Interviewer: What is the target?

Designer: A DUF4304 domain-containing protein from a Myxococcales bacterium.

Interviewer: And the site?

Designer: A surface of loops, strands and helix, mixing aromatic and charged side chains, that faces the second and third helices of a 79-residue minibinder. Nothing here has been made or tested; structures and outcomes alike are computed.

Interviewer: The target sequence is MPAPQAQDHHPDQILDFLAKRGFDGLRARKRGTAVIVESGPHSEPLNHFRVRRDTVHLWRLDFADHRGRWESTLFRGQLDALLEIVVSQFPWTISNPERI

The starting binder is ESAEALAFVAQMEELAEAAEAAETSAEAEAAYDLFFRVFRRFVRRFEGGGPISPETQKKLEKIYRKLRRVVRRVRRRNQ

Predicted starting complex, target first:
């Protein structure tokens, strides 16, 4: 069966989760089954990670590389569980690179 | 944190330095390809593992920030 689409409420849900934990300056957008988390100007966005639906209830986590390609991980689970992994184990991947 | 984790971090740092020092986009991209292979192994080995020290997290943050600046530079040169 094909993976379900990401829903309209998912981008804001993800951004709210991250903002509550001190990670701001990010944007999120739907693309097919995934929500992409990015930063920087809209003309030159820099991808950080994405979460993509695998089944009705389960998601997968991918990190962006320098070419905008997705490096898959073995992490699979509920959306909030994957977001917790990012903020608790890999927070350096979403830290604001343009601090001032 | 383990010596293995620190070895992965040192490898990632070395590769980010190589990408920053690269004179061509091809050289930078090759260093990045290796960086992300090491990053992938790091993620897999430390999936659900013990905490990384705050000092190591700060070092990783600096490495990642450097990587992001170099990625933007390479993208501009290719335009």
């Amino acid at each position: 069966m094909p993976a379900p689409q990401a829903q309209d409420h998912h981008p804001d849900q993800i951004l709210d989760f991250l903002a509550k934990r001190g990670f701001d300056g990010l944007r999120a957008r739907k693309r097919g089954t995934a929500v992409i988390v990015e930063s920087g100007p809209h003309s030159e966005p820099l991808n950080h990670f994405r979460v993509r639906r695998d089944t009705v209830h389960l998601w997968r986590l991918d990190f962006a590389d320098h070419r905008g390609r997705w490096e898959s991980t073995l992490f699979r689970g509920q959306l909030d569980a994957l977001l917790e992994i990012v903020v608790s184990q890999f927070p350096w991947t979403i830290s604001n690179p343009e601090r001032i | 944190e383990s010596a293995e984790a620190l070895a992965f971090v040192a490898q990632m740092e070395e590769l980010a330095e190589a990408a920053e020092a690269a004179e061509t986009s091809a050289e930078a991209e090759a260093a990045y390809d290796l960086f992300f292979r090491v990053f992938r192994r790091f993620v897999r080995r430390f999936e659900g593992g013990g905490p990384i020290s705050p000092e190591t997290q700060k070092k990783l943050e600096k490495i990642y920030r450097k990587l992001r600046r170099v990625v933007r530079r390479v993208r501009r040169r290719n335009q």

The first round is R77N, in the binder's helix 3, where the arginine has no lasting target contact. Where does it land relative to the starting design?

Designer: On par, by prediction. Asparagine makes no lasting contact either, which probably explains the tie. The starting design remains the current lead.

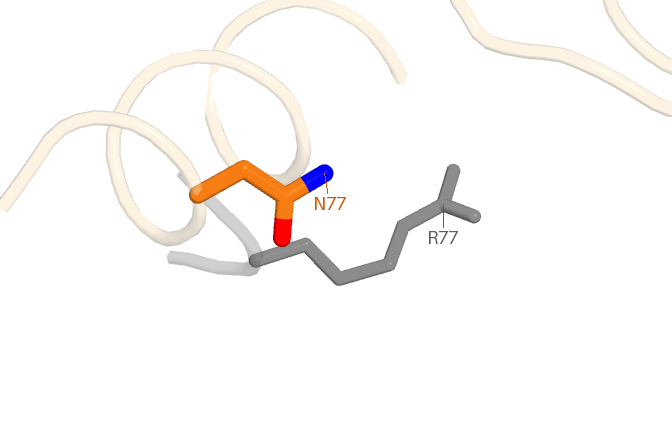
R77N, with no target residue near enough to draw; in close-ups the old side chain is gray, the new one orange and target residues blue. Here and below, any dashes link polar atoms that lie close in one sampled model; the text counts only contacts that most of the models share.

Interviewer: F36, in helix 2, rests against the target's D65 and H66. Can I order F36Y without losing binding?

Designer: Yes, predicted binding holds steady. Tyrosine keeps both partners, so the ring seems to do the work and the hydroxyl adds little.

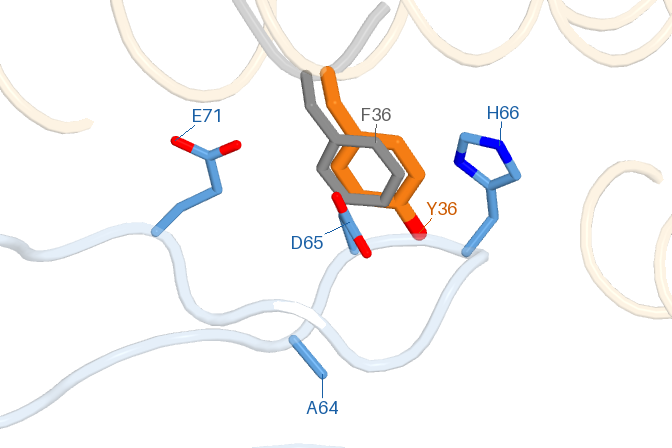
F36Y beside target A64, D65, H66 and E71.

Interviewer: Q57, in helix 3, leans on target P91. If we swap in Q57M, does the binder hold on any differently?

Designer: Not in the prediction. Methionine keeps P91 and also reaches target Q89, but that extra contact apparently counts for little.

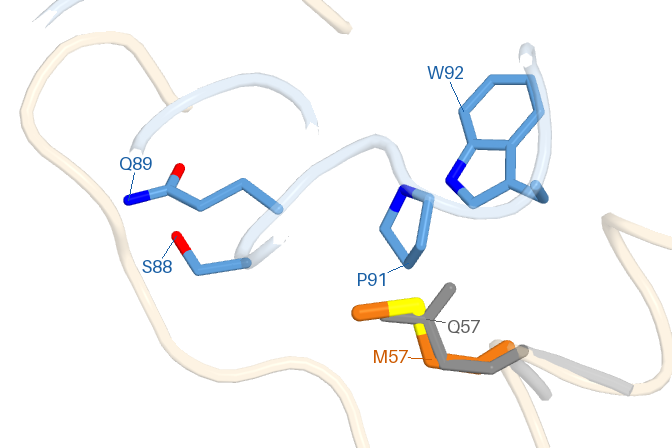
Q57M with target S88, Q89, P91 and W92.

Interviewer: R65, in helix 3, sits near another positive charge, the target's R99. Predict the effect of R65K on complex formation.

Designer: It is predicted to be unaffected. Lysine only grazes target S95, N96 and I100. It is still positive, so it may offer little electrostatic relief.

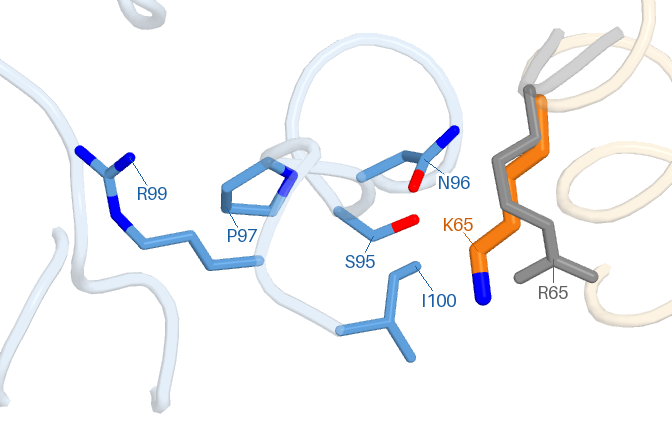
R65K near target S95, N96, P97, R99 and I100.

Interviewer: R68, also in helix 3, lies against target L46, H48 and P97 and hydrogen-bonds to H48. What is the expected effect of R68K?

Designer: Little or none is expected. However, the lysine cannot be placed reliably, so I can't say whether it replaces those contacts.

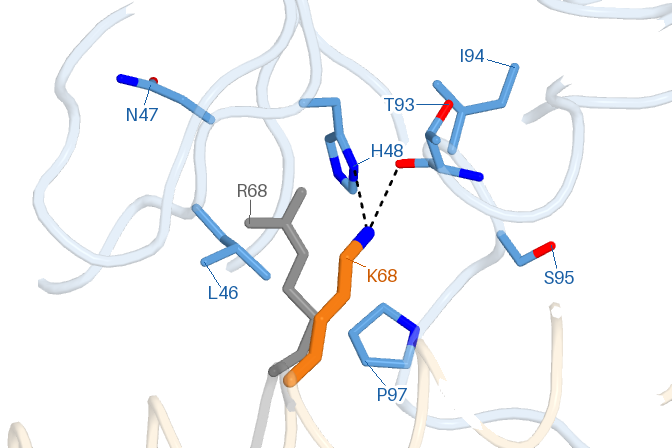
R68K among target L46, N47, H48, T93, I94, S95 and P97.

Interviewer: Y32, in helix 2, sits against target H66. Verdict on Y32M?

Designer: Predicted to be strongly beneficial, and it becomes the current lead. Methionine still touches H66, and now binder D33 does too. Binder R44 leaves target L74 and hydrogen-bonds to target S72, including its backbone. Perhaps a flexible side chain fits beside the histidine better than a rigid ring, letting the helix settle.

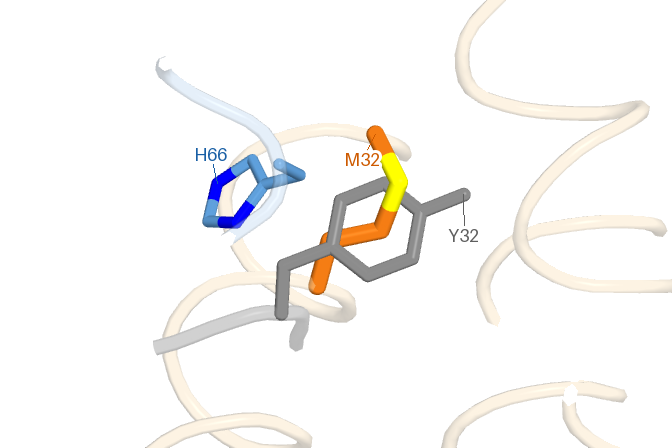
Y32M against target H66.

Interviewer: R40, in helix 2, forms a salt bridge with target E71. Where does R40S land relative to the current lead?

Designer: About level in the prediction, so the lead stays. Serine hardly reaches E71, and binder R72 loses its salt bridge and hydrogen bond to target E44. Such charge pairs may be worth little when water competes for them.

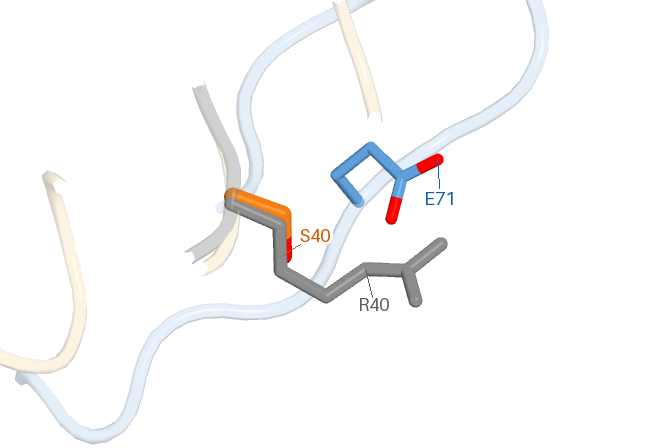
R40S opposite target E71.

Interviewer: R75, in helix 3, hydrogen-bonds to the backbone of target P45. Can I order R75M without losing binding?

Designer: No, binding is predicted to drop. Methionine finds no lasting contact. Its side chain cannot donate a hydrogen bond to the proline's carbonyl, which is the likely cost.

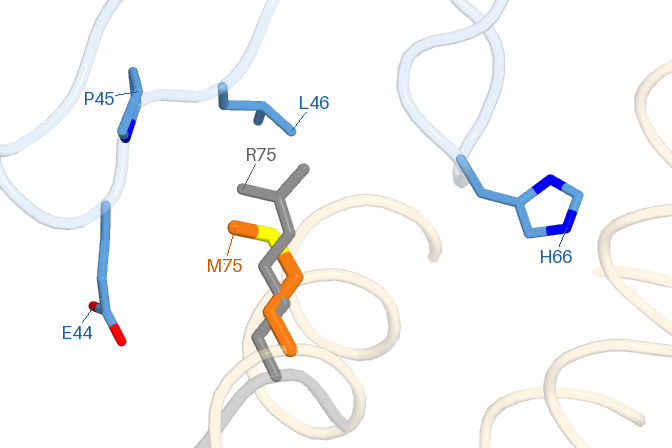
R75M with target E44, P45, L46 and H66.

Interviewer: G48, in the loop between helices 2 and 3, just brushes target F75. Does G48M change the binder's hold?

Designer: The modelled hold is much the same. Methionine gains no stable partner. Binder F46 now meets target Q89 and F90, while binder R72 lets go of target E44, so gains and losses may cancel.

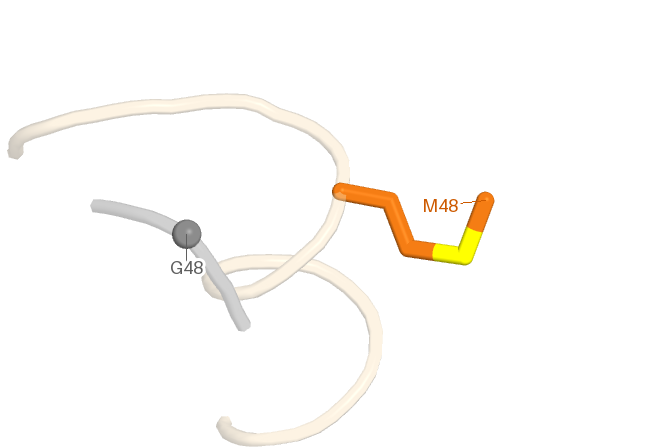
G48M, with the old binder laid onto the new pose and no target residue near enough to draw.

Interviewer: V43, in helix 2, nestles against target F63, T73 and F90. What does V43L do to complex formation?

Designer: Little, by prediction. Leucine keeps both phenylalanines but loses T73. Binder M12 gains target W92, while binder F39 and R68 lose contacts with target T93 and binder R44 drops a hydrogen bond to target S72. The aromatic patch seems to accept either aliphatic side chain.

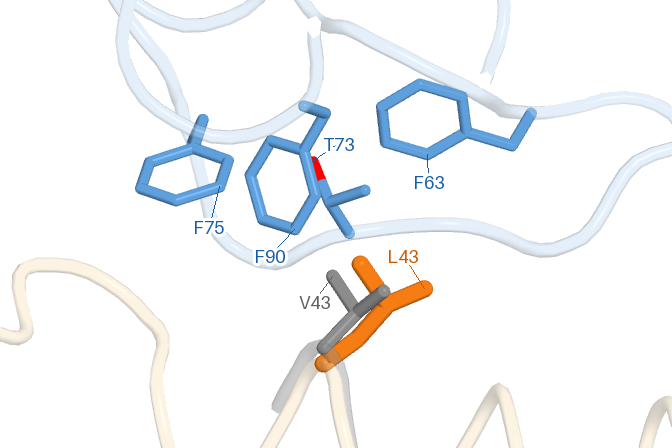
V43L among target F63, T73, F75 and F90.

Interviewer: L60, in helix 3, lies against target W92. What effect do you expect from L60Q?

Designer: It is expected to diminish binding sharply. Glutamine still touches W92, but a polar amide is probably a poor cover for the tryptophan's greasy face. Binder V43 picks up target F75, while binder R44 and R72 lose hydrogen bonds to target S72 and E44, respectively.

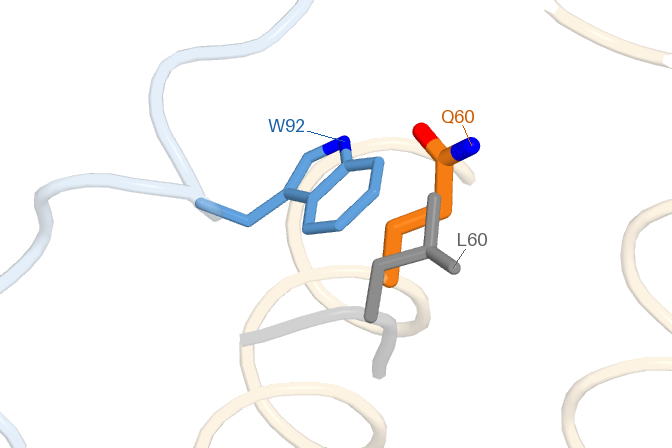
L60Q against target W92.

Interviewer: E47, in the binder's loop, touches target L74 and F75 and hydrogen-bonds to the L74 backbone. Verdict on E47D?

Designer: Neutral, as modelled. The shorter aspartate only skims F75, and binder R72 loses its hydrogen bond to target E44. Binder R44 returns to L74, which may compensate.

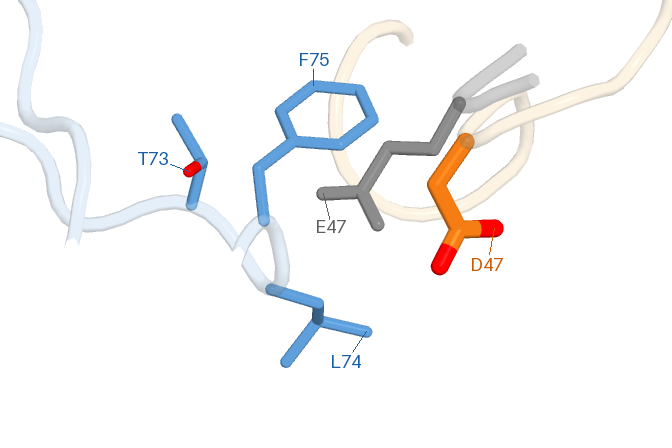
E47D near target T73, L74 and F75.

Interviewer: Now F36Y on the lead carrying Y32M, with the phenylalanine still against target D65 and H66. Where does it land?

Designer: On par again in the prediction. Tyrosine keeps both contacts, though binder R68 loses a hydrogen bond to the backbone of target T93. The hydroxyl seems tolerated in either background, without earning a place.

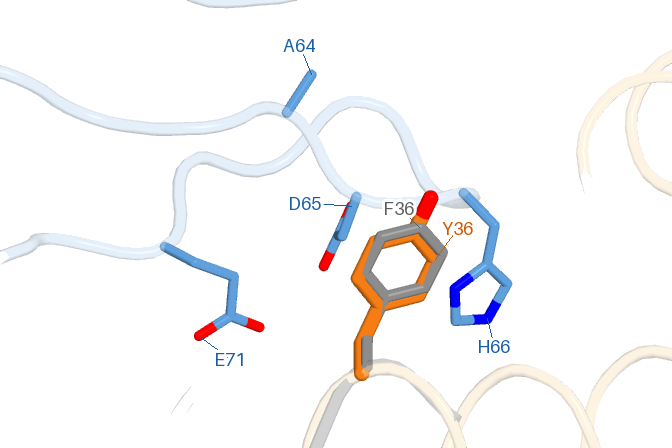
F36Y on the Y32M binder, beside target A64, D65, H66 and E71.

Interviewer: Y64, in helix 3, presses against target W92 and T93. Can I order Y64M without losing binding?

Designer: Yes, predicted binding improves greatly. It joins Y32M in the current lead. Methionine keeps W92 and gives up T93, so the contacts alone don't explain the gain. A pliable nonpolar chain may simply follow the tryptophan's surface better.

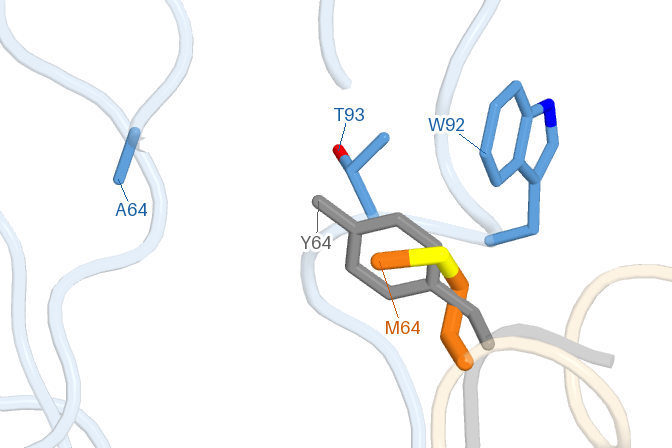
Y64M with target A64, W92 and T93.

Interviewer: Back to L60, still on target W92. If we swap in L60F, does the hold change?

Designer: Yes, it is predicted to weaken. Phenylalanine keeps W92, but the interface shifts. Binder F42 gains target F90, and the backbones of binder G49 and I52 hydrogen-bond to target Q89 and S88. Meanwhile binder E61 loses target W92, binder V71 loses target L46, and binder R72 loses its hydrogen bond to target E44. Taken with L60Q, this suggests the spot needs leucine's size and shape as well as its nonpolar character.

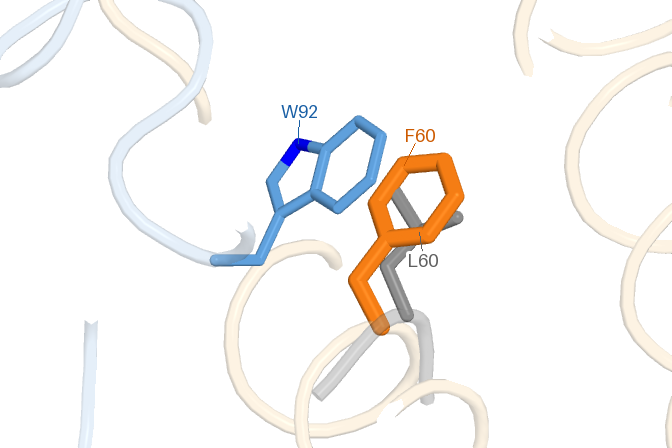
L60F against target W92.

Interviewer: F39, in helix 2, spans target F63, W92 and T93. Predict the effect of F39L on complex formation.

Designer: It is predicted to be disfavoured. Leucine reaches only W92, and binder R72 loses a salt bridge with target E98. The larger ring is probably needed to bridge the target's two aromatics.

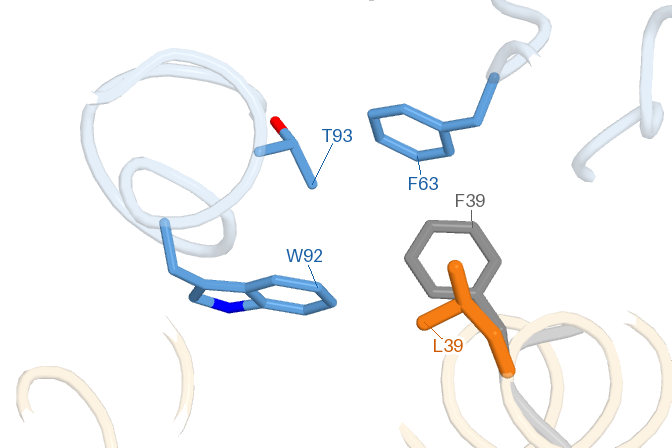
F39L with target F63, W92 and T93.

Interviewer: Which design comes out best overall?

Designer: The one carrying just Y32M and Y64M. It is predicted to bind far better than the start, and its modelled interface is confident.

Its sequence is ESAEALAFVAQMEELAEAAEAAETSAEAEAAMDLFFRVFRRFVRRFEGGGPISPETQKKLEKIMRKLRRVVRRVRRRNQ

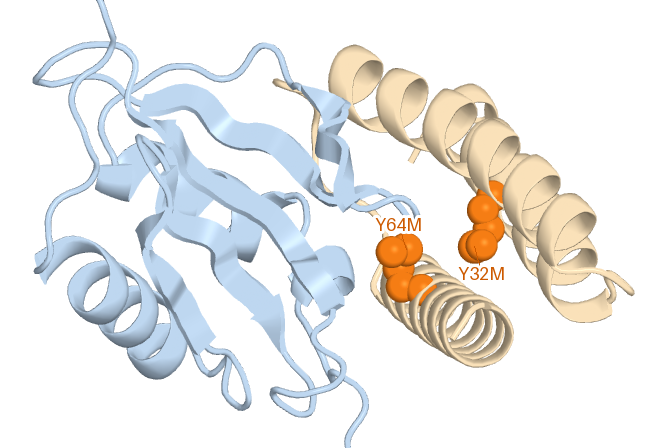
The final complex, with the target pale blue, the binder pale orange and the side chains that differ from the start as orange spheres.

Interviewer: So what does this target want from a binder?

Designer: The predictions favour a well-fitted nonpolar cover for target W92: leucine at binder position 60, methionine over tyrosine at 64, and phenylalanine at 39, reaching across to target F63. Beside them, binder position 43 takes valine or leucine. At target H66, they favour methionine over tyrosine at binder position 32, with either phenylalanine or tyrosine at 36. They also favour keeping binder R75, which hydrogen-bonds to the backbone of target P45.

Binder positions 40, 47, 48, 57, 65 and 77 each tolerate the one mutation tried, and 68 remains uncertain. What the predictions discourage is a polar or bulkier residue at 60, a smaller one at 39, and a side chain at 75 that cannot donate a hydrogen bond. Here, how a side chain fits appears to matter more than how many neighbours it touches.